The starting design is a nanobody of 123 residues, and the prediction finds no settled way for it to sit on its target, DELTA-miturgitoxin-Cp3a from the spider Cheiracanthium punctorium. Every structure and change in binding described here is computed rather than measured.

Target: TCVPRDGDCTENRKACCRSKIFQDRCQCRKVSQDKVACSCKQPYWLMKIEEILGDIPEKPKPVEGKCVKKHHDCSQRKNDCCPGSMENYTCKCYNTLEEGAKESEICGCVSKADHQILAQGFRYVKRLHDL

Starting binder: EVQLLESGGGEVQPGGSLRLSCAASGFIVLFALMSWYRQAPGKQREWVSTIAFFRDPTYAESVKGRFTISRDNAKNTLYLQMSSLRAEDTAVYYCAKRADDNPDDVNDEYDYWGQGTLVTVKP

Co-folded model of the target and the binder:
Amino acid sequence: TCVPRDGDCTENRKACCRSKIFQDRCQCRKVSQDKVACSCKQPYWLMKIEEILGDIPEKPKPVEGKCVKKHHDCSQRKNDCCPGSMENYTCKCYNTLEEGAKESEICGCVSKADHQILAQGFRYVKRLHDL
Amino acid sequence: EVQLLESGGGEVQPGGSLRLSCAASGFIVLFALMSWYRQAPGKQREWVSTIAFFRDPTYAESVKGRFTISRDNAKNTLYLQMSSLRAEDTAVYYCAKRADDNPDDVNDEYDYWGQGTLVTVKP
């Protein structure tokens, strides 16, 4: 059987489980000068997409301040993303495929760099699902 | 099956420019951690540059400011633009795909290599 997410793959670097869309990757860390420990993780690009999107609620929540913080749900306030110190954040919306639920739209305050990654990532995930 | 095919090498005068290409199949270049390496005659293989998803490219100190790694996602191709070439840049250049895709891990295992393309900078 395949090695599940977070399972030890040190002695079998190709044994990580495959989802319908992705192959989990065996990622290794140095634990001493001569020893490496490896565990199965989701692909890095998917991890970055999830990190950028954060924990966006299924339902809009009341805004706690004058503006919507980066990576927070902006569905009800599409022009109210907080300004960043180094980057401008704007509200961008993406379609998702949720297990056990109909496709839904997620909107978050994202930078231009965030958007480029998310748009490409969602495009590839959608294509893999349509197969 | 994964395949990597380098091209674009050749002979050039000092100060000249070349663009190397690495056409890839069997995986998506946008999401991969890919590097260029080079090996001069009689020398150990040397890391040149690395590109990964959603990260700035990195470069060996000896090529910073002169070489640029990039990719064309529509063509699934990795590039190395070389400029201000010097005699010490003479080497066979290889593109390589790392086994992992996370630039923050210490894993340095590359699971696929191209056959290489020769760059000669005349004395």
């Amino acid at each position: 059987t395949c090695v599940p997410r977070d399972g030890d793959c040190t002695e079998n670097r190709k044994a990580c489980c495959r989802s319908k869309i992705f192959q989990d990757r065996c990622q290794c860390r140095k634990v001493s000068q001569d020893k490496v420990a490896c565990s199965c993780k989701q692909p890095y690009w998917l991890m970055k997409i999830e990190e950028i999107l954060g924990d966006i609620p299924e339902k809009p929540k009341p805004v706690e301040g004058k503006c919507v913080k980066k990576h927070h749900d902006c569905s009800q306030r599409k022009n109210d993303c907080c300004p960043g110190s180094m980057e401008n954040y704007t509200c961008k919306c993406y379609n998702t495929l949720e297990e056990g639920a109909k496709e839904s739209e997620i909107c978050g305050c994202v930078s231009k760099a965030d958007h480029q990654i998310l748009a490409q990532g969602f495009r590839y995930v959608k294509r893999l699902h349509d197969l | 099956e994964v395949q990597l095919l380098e091209s674009g090498g050749g002979e050039v005068q000092p100060g000249g420019s070349l663009r190397l290409s690495c056409a890839a199949s069997g995986f998506i270049v946008l999401f991969a951690l890919m590097s260029w390496y080079r090996q001069a005659p009689g020398k150990q293989r040397e890391w040149v540059s690395t590109i990964a998803f959603f990260r700035d490219p990195t470069y060996a100190e000896s090529v910073k400011g002169r070489f640029t790694i990039s990719r064309d996602n529509a063509k699934n191709t990795l590039y190395l633009q070389m400029s201000s070439l010097r005699a010490e840049d003479t080497a066979v250049y290889y593109c390589a795909k790392r086994a992992d895709d996370n630039p923050d891990d210490v894993n340095d295992e590359y699971d696929y290599w191209g056959q290489g393309t020769l760059v000669t900078v005349k004395p």

Numbering runs sequentially along each chain, with no antibody scheme. Each candidate makes substitutions in the incumbent, the best binder so far, and is compared with it.

Problem. What happens to affinity when D105→S/V106→I is introduced into CDR3?

Solution. Predicted affinity rises, and this candidate becomes the incumbent. The binder now has a defined placement. S105 lies against target Q27 and hydrogen-bonds to the backbone of C28. I106 forms a backbone-to-backbone hydrogen bond with target C28 and nestles among C28, R29, K30 and V36. Isoleucine suits an extended backbone and offers more nonpolar surface than valine, which may help against these strands, but this pair alone cannot divide the credit.

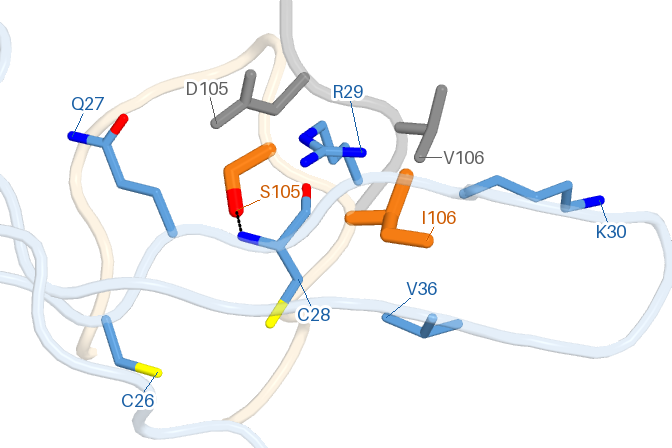
D105→S/V106→I beside target Q27, C28, R29, K30 and V36, with old side chains gray, new ones orange and target residues blue. The close-ups each come from a single predicted structure, whose polar contacts are dashed; a bond that most other predictions lack is treated as absent in the text.

Problem. Does I28→F/F53→P, in CDR1 and CDR2, weaken or strengthen the binder's grip?

Solution. Neither: the modelled grip is essentially unchanged, and the incumbent stays. Binder position 28 touches target Y124 with either side chain. Proline at 53 gives up the ring's contacts with target W45, K48 and I117 and meets Y44 instead. Binder F54 picks up target Y44 and W45, perhaps compensating.

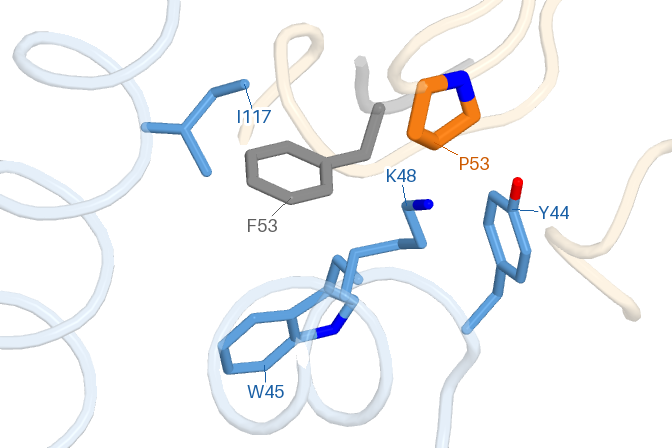
F53→P with target Y44, W45, K48 and I117.

Problem. Would N107→D in CDR3 disrupt binding?

Solution. Yes, predicted binding suffers. The asparagine hydrogen-bonds to the backbone of target C26. Aspartate, whose side chain cannot donate a hydrogen bond, loses that link and forms a salt bridge with target R13. Contacts also shift in all three binder loops, so the new ion pair apparently fails to pay for the rearrangement.

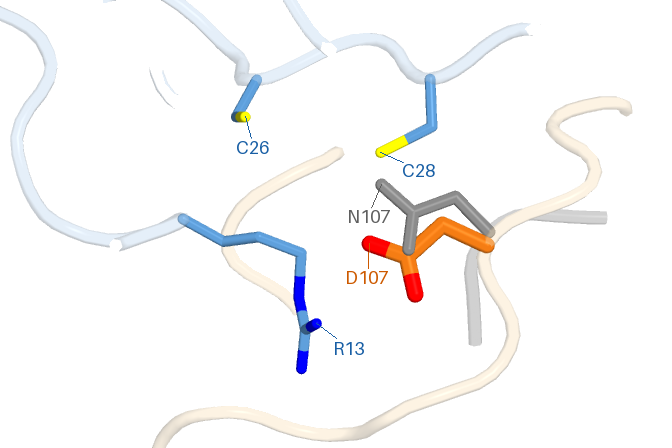
N107→D with target R13, C26 and C28, the old binder overlaid on the new pose.

Problem. Does R55→F/P103→K reduce the binder's affinity?

Solution. Yes, computed affinity drops sharply. Both original residues engage target Y44, R55 from CDR2 by a hydrogen bond and P103 from CDR3 by packing. With both replaced, the binder has no reliable placement. Losing the hold on this tyrosine is a plausible cause, though either substitution could be responsible.

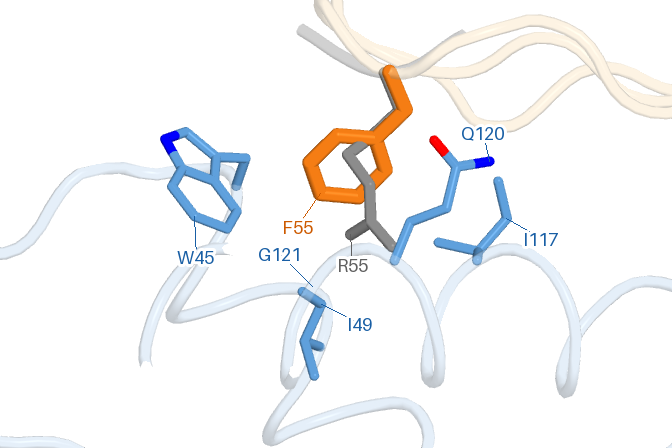
R55→F with target W45, I49 and I117, the old binder overlaid on the new pose.

Problem. If you try F54→L/S105→N, what outcome do you anticipate?

Solution. A decline is predicted. In CDR2, L54 keeps the contacts with target K48 and I117. N105 keeps those of the serine and adds a hydrogen bond to the backbone of target C26. Other contacts come and go, without clearly explaining the decline.

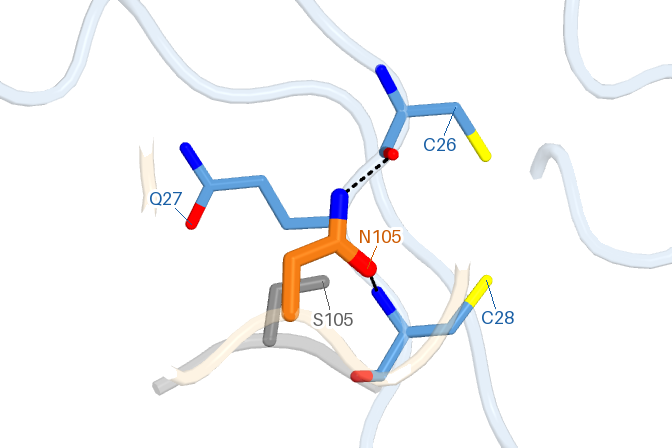
S105→N with target C26, Q27 and C28.

Problem. Does E109→Q in CDR3 bring stronger binding than the incumbent's?

Solution. No, modelled binding about matches it, and the substitution is not kept. A salt bridge with target K14 becomes a simple contact, while CDR1 trades target G121 and Y124 for D114, I117 and L118. The charge at binder position 109 seems dispensable.

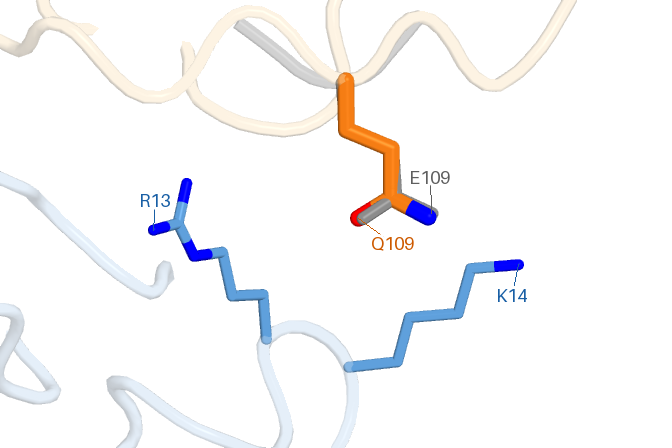
E109→Q with target R13 and K14, the old binder overlaid on the new pose.

Problem. What happens to affinity with N102→D/I106→V?

Solution. Predicted affinity falls, and the placement becomes uncertain. In the incumbent, N102 hydrogen-bonds to target Q27 and touches Y44, while I106 lies along the target's strand. Returning to valine trims that nonpolar contact and may loosen CDR3, although the new charge at 102 is not tested separately here.

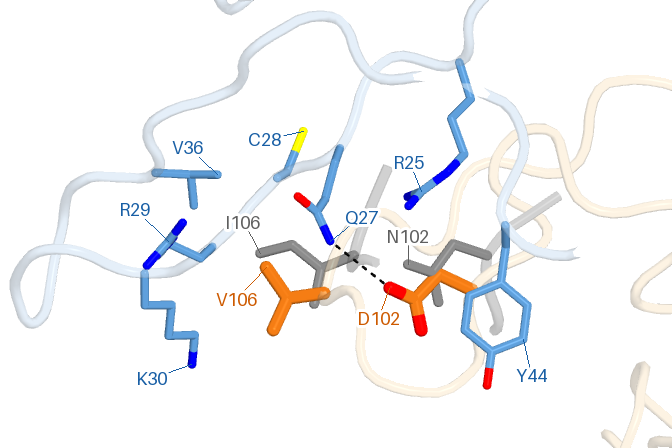
N102→D/I106→V with target Q27, C28, K30, V36 and Y44.

Problem. Does N107→Y weaken or strengthen the grip?

Solution. It weakens the modelled grip, leaving no dependable pose. The small amide reaches the backbone of target C26 and rests against C28, and a bulky ring probably cannot do the same. Both aspartate and tyrosine now fall short of asparagine.

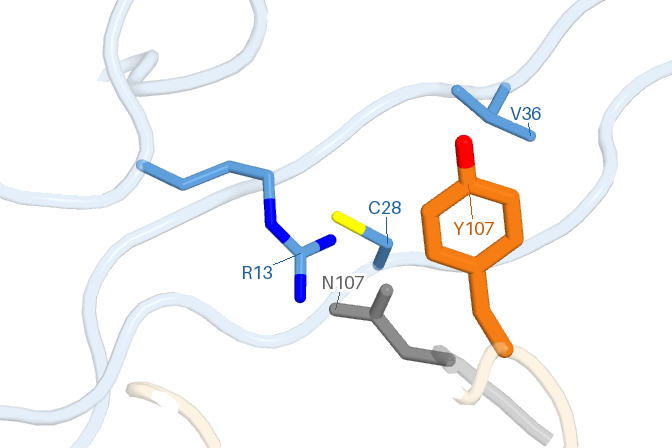
N107→Y with target R13, C28 and V36, the old binder overlaid on the new pose.

Problem. Would D100→K in CDR3 disrupt binding?

Solution. Yes, predicted binding is severely disrupted, and no clear placement survives. D100 merely rests against target Q27, which hardly explains so large a loss. The short acidic side chain may help shape the loop, or suit a target surface bearing R25 and R29.

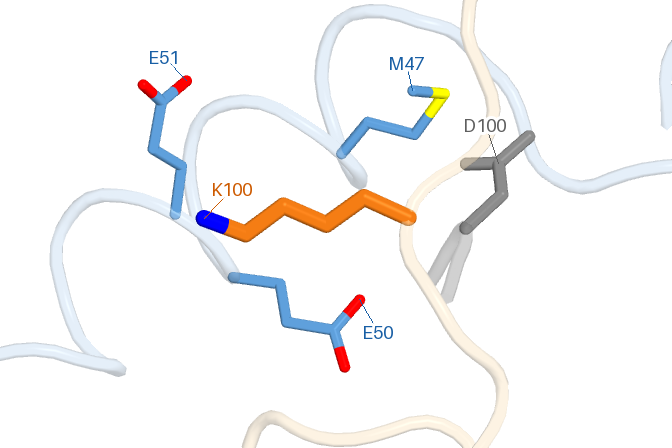
D100→K with target M47, E50 and E51, the old binder overlaid on the new pose.

Problem. Does I28→P/A99→E reduce affinity?

Solution. No, it raises computed affinity, and both substitutions enter the incumbent. In CDR3, A99 only grazes target R25, whereas E99 forms a salt bridge and a backbone hydrogen bond with it. P28 preserves the contact with target Y124. Elsewhere, binder F31 gains target I49 and binder D101 bonds to the backbone of W45, although binder N107 lets go of C26 and C28. The charge pairing is an attractive explanation, but proline may also contribute by stiffening CDR1.

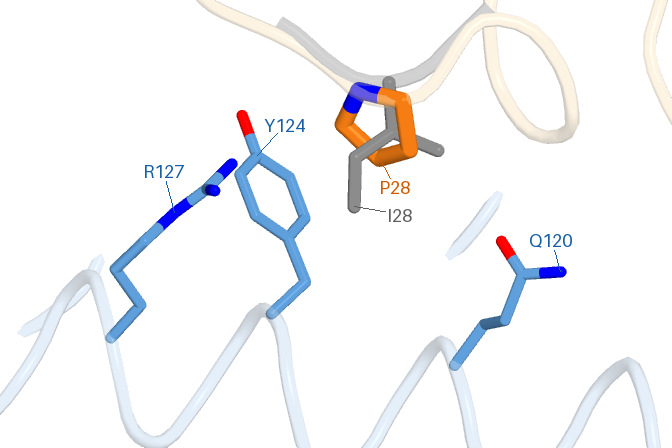
I28→P with target Q120, Y124 and R127, the old binder overlaid on the new pose.

Problem. If you try N102→D alone, what do you expect?

Solution. Essentially no change in predicted binding, so N102 stays. Aspartate still touches target Q27 and Y44, exchanging the hydrogen bond to Q27 for a salt bridge with R29. Meanwhile binder E99 loses its bridge to target R25, so the effects may cancel. This points to I106→V as the trouble in the earlier pair, though the background differs.

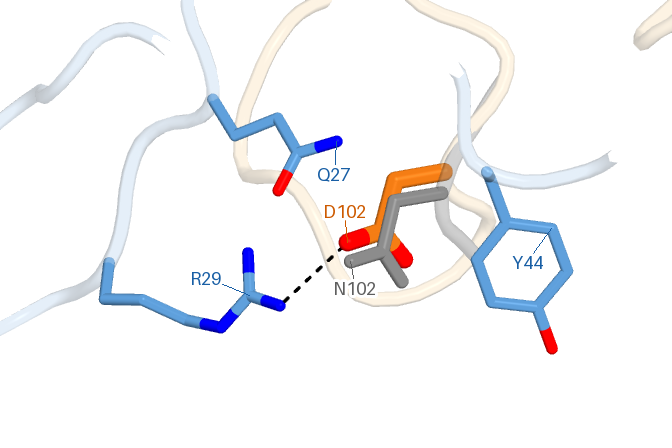
N102→D with target Q27, R29 and Y44.

Problem. Does P28→F give stronger binding than the incumbent's?

Solution. No, modelled binding weakens. Phenylalanine reaches target R127 as well as Y124, but binder F31 loses target I49. Isoleucine, proline and phenylalanine all touch Y124, so the way this position sets up CDR1 may matter more than its size.

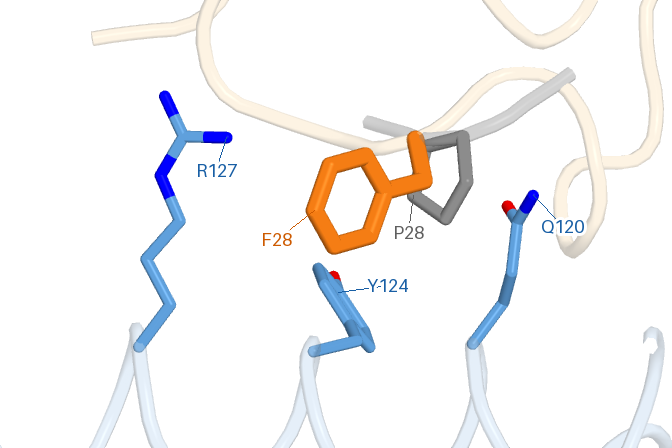
P28→F with target Q120, Y124 and R127.

Problem. What happens to affinity when P103→L is introduced?

Solution. Predicted affinity falls steeply, and the binder cannot be placed with confidence. P103 sits against target Y44. Leucine is also nonpolar, so what goes missing is probably proline's compact shape or its restraint on the backbone. That reading also fits the earlier candidate carrying lysine here.

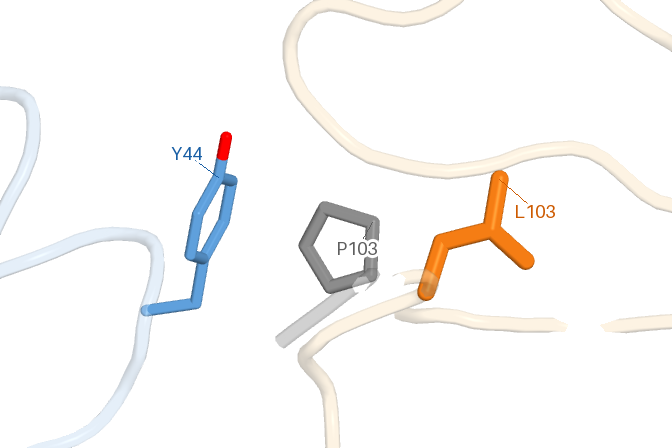
P103→L with target Y44.

Problem. Does D101→F/N102→Q loosen or tighten the grip?

Solution. It greatly loosens the computed grip, and the pose is unresolved. D101 hydrogen-bonds to the backbone of target Y44 and W45 at the start of a helix, where exposed amide groups welcome a carboxylate. A phenyl ring cannot accept those bonds. The longer glutamine at 102 may also disturb the link to target Q27, so the blame remains undivided.

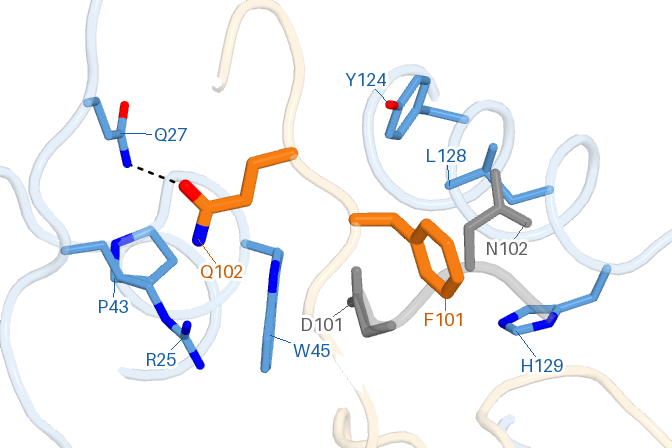
D101→F/N102→Q with target Q27, P43, W45 and Y124, the old binder overlaid on the new pose.

Problem. Would D100→S disrupt binding?

Solution. Yes, the predicted loss is large, again without a trustworthy pose. Since small, neutral serine fails as lysine does, bulk or positive charge cannot be the whole explanation. Aspartate itself seems to matter, for reasons its contact with target Q27 does not reveal.

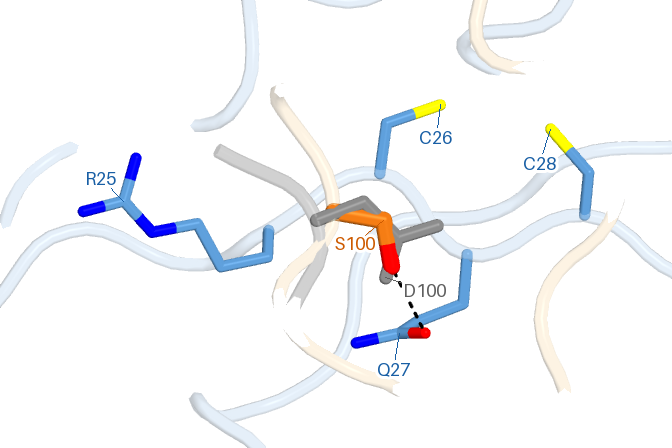
D100→S with target R25, C26, Q27 and C28.

Problem. Does restoring the original residue with S105→D reduce affinity?

Solution. Yes, computed affinity slips slightly, and serine stays. Aspartate keeps the contact with target Q27 and the bond to the backbone of C28, but neighbouring I106 loses target K30. So mild a penalty suggests that V106→I supplies more of the first candidate's gain.

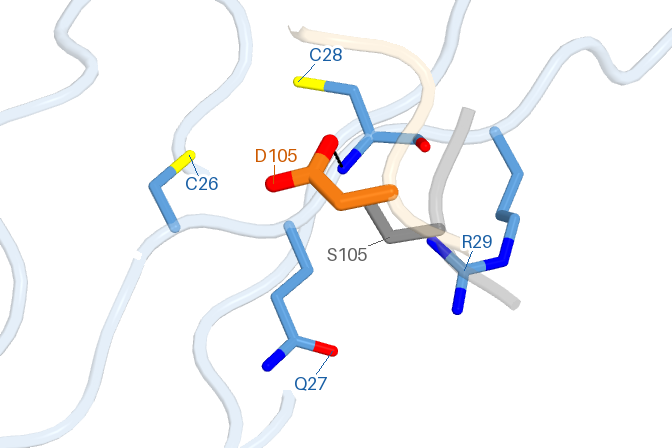
S105→D with target C26, Q27, C28 and R29.

Problem. If you try F54→L alone, what outcome do you anticipate?

Solution. An improvement is predicted, and this candidate becomes the incumbent. Leucine rests against target K48 as phenylalanine does, while binder N107 regains its bond to the backbone of target C26 and its contact with C28. The smaller side chain may let the binder settle better. The earlier decline with F54→L/S105→N could therefore reflect the asparagine or the different background.

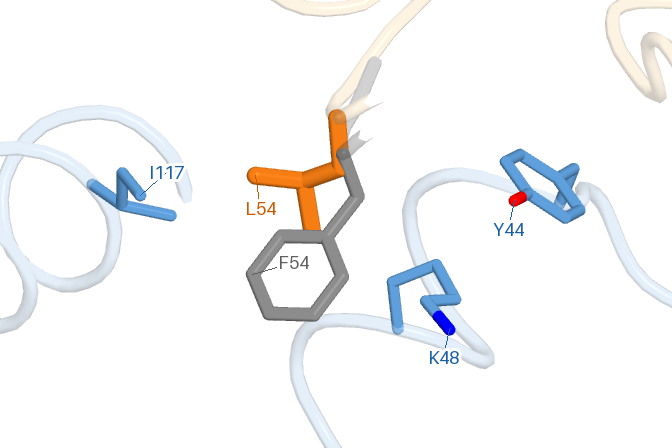
F54→L with target Y44, K48 and I117.

This last incumbent is the best design overall, carrying I28→P/F54→L/A99→E/D105→S/V106→I. Its predicted binding is far better than that of the start, with moderate confidence in the modelled interface.

Final binder: EVQLLESGGGEVQPGGSLRLSCAASGFPVLFALMSWYRQAPGKQREWVSTIAFLRDPTYAESVKGRFTISRDNAKNTLYLQMSSLRAEDTAVYYCAKREDDNPDSINDEYDYWGQGTLVTVKP

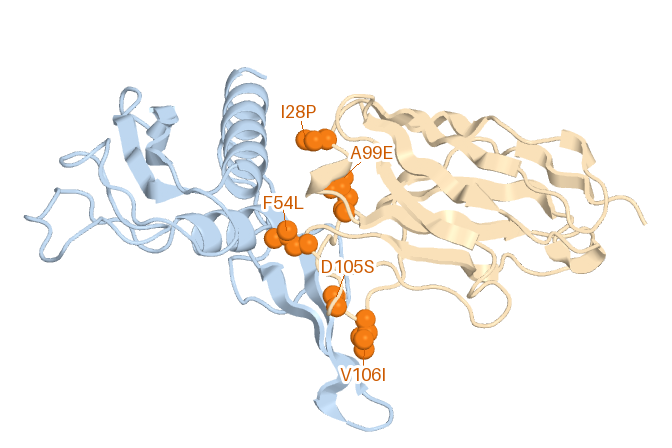
The whole final complex, with the target pale blue, the binder pale orange and side chains that differ from the start as orange spheres.

The predictions favor a binder whose CDR3 follows the target's strand from R25 to K30. That calls for isoleucine at 106, flanked by the small polar S105 and N107, which bond to the target backbone, and probably an acid at 99 facing target R25. They favor aspartate at 100, aspartate at 101 to meet the start of the target's helix, and proline at 103 against Y44, which binder R55 also engages. The target's helical surface, including W45, K48, I49, I117 and Y124, takes nonpolar side chains from the other loops: rings at 31 and 53, proline at 28 and leucine at 54.

Binder positions 102 and 109 accept either an acid or its amide. The predictions argue most strongly against replacing D100 or P103, or D101 and N102 together, and also disfavor aspartate or tyrosine at 107 and phenylalanine in place of P28. An added salt bridge or hydrogen bond is worth judging by what the rest of the modelled interface gives up for it.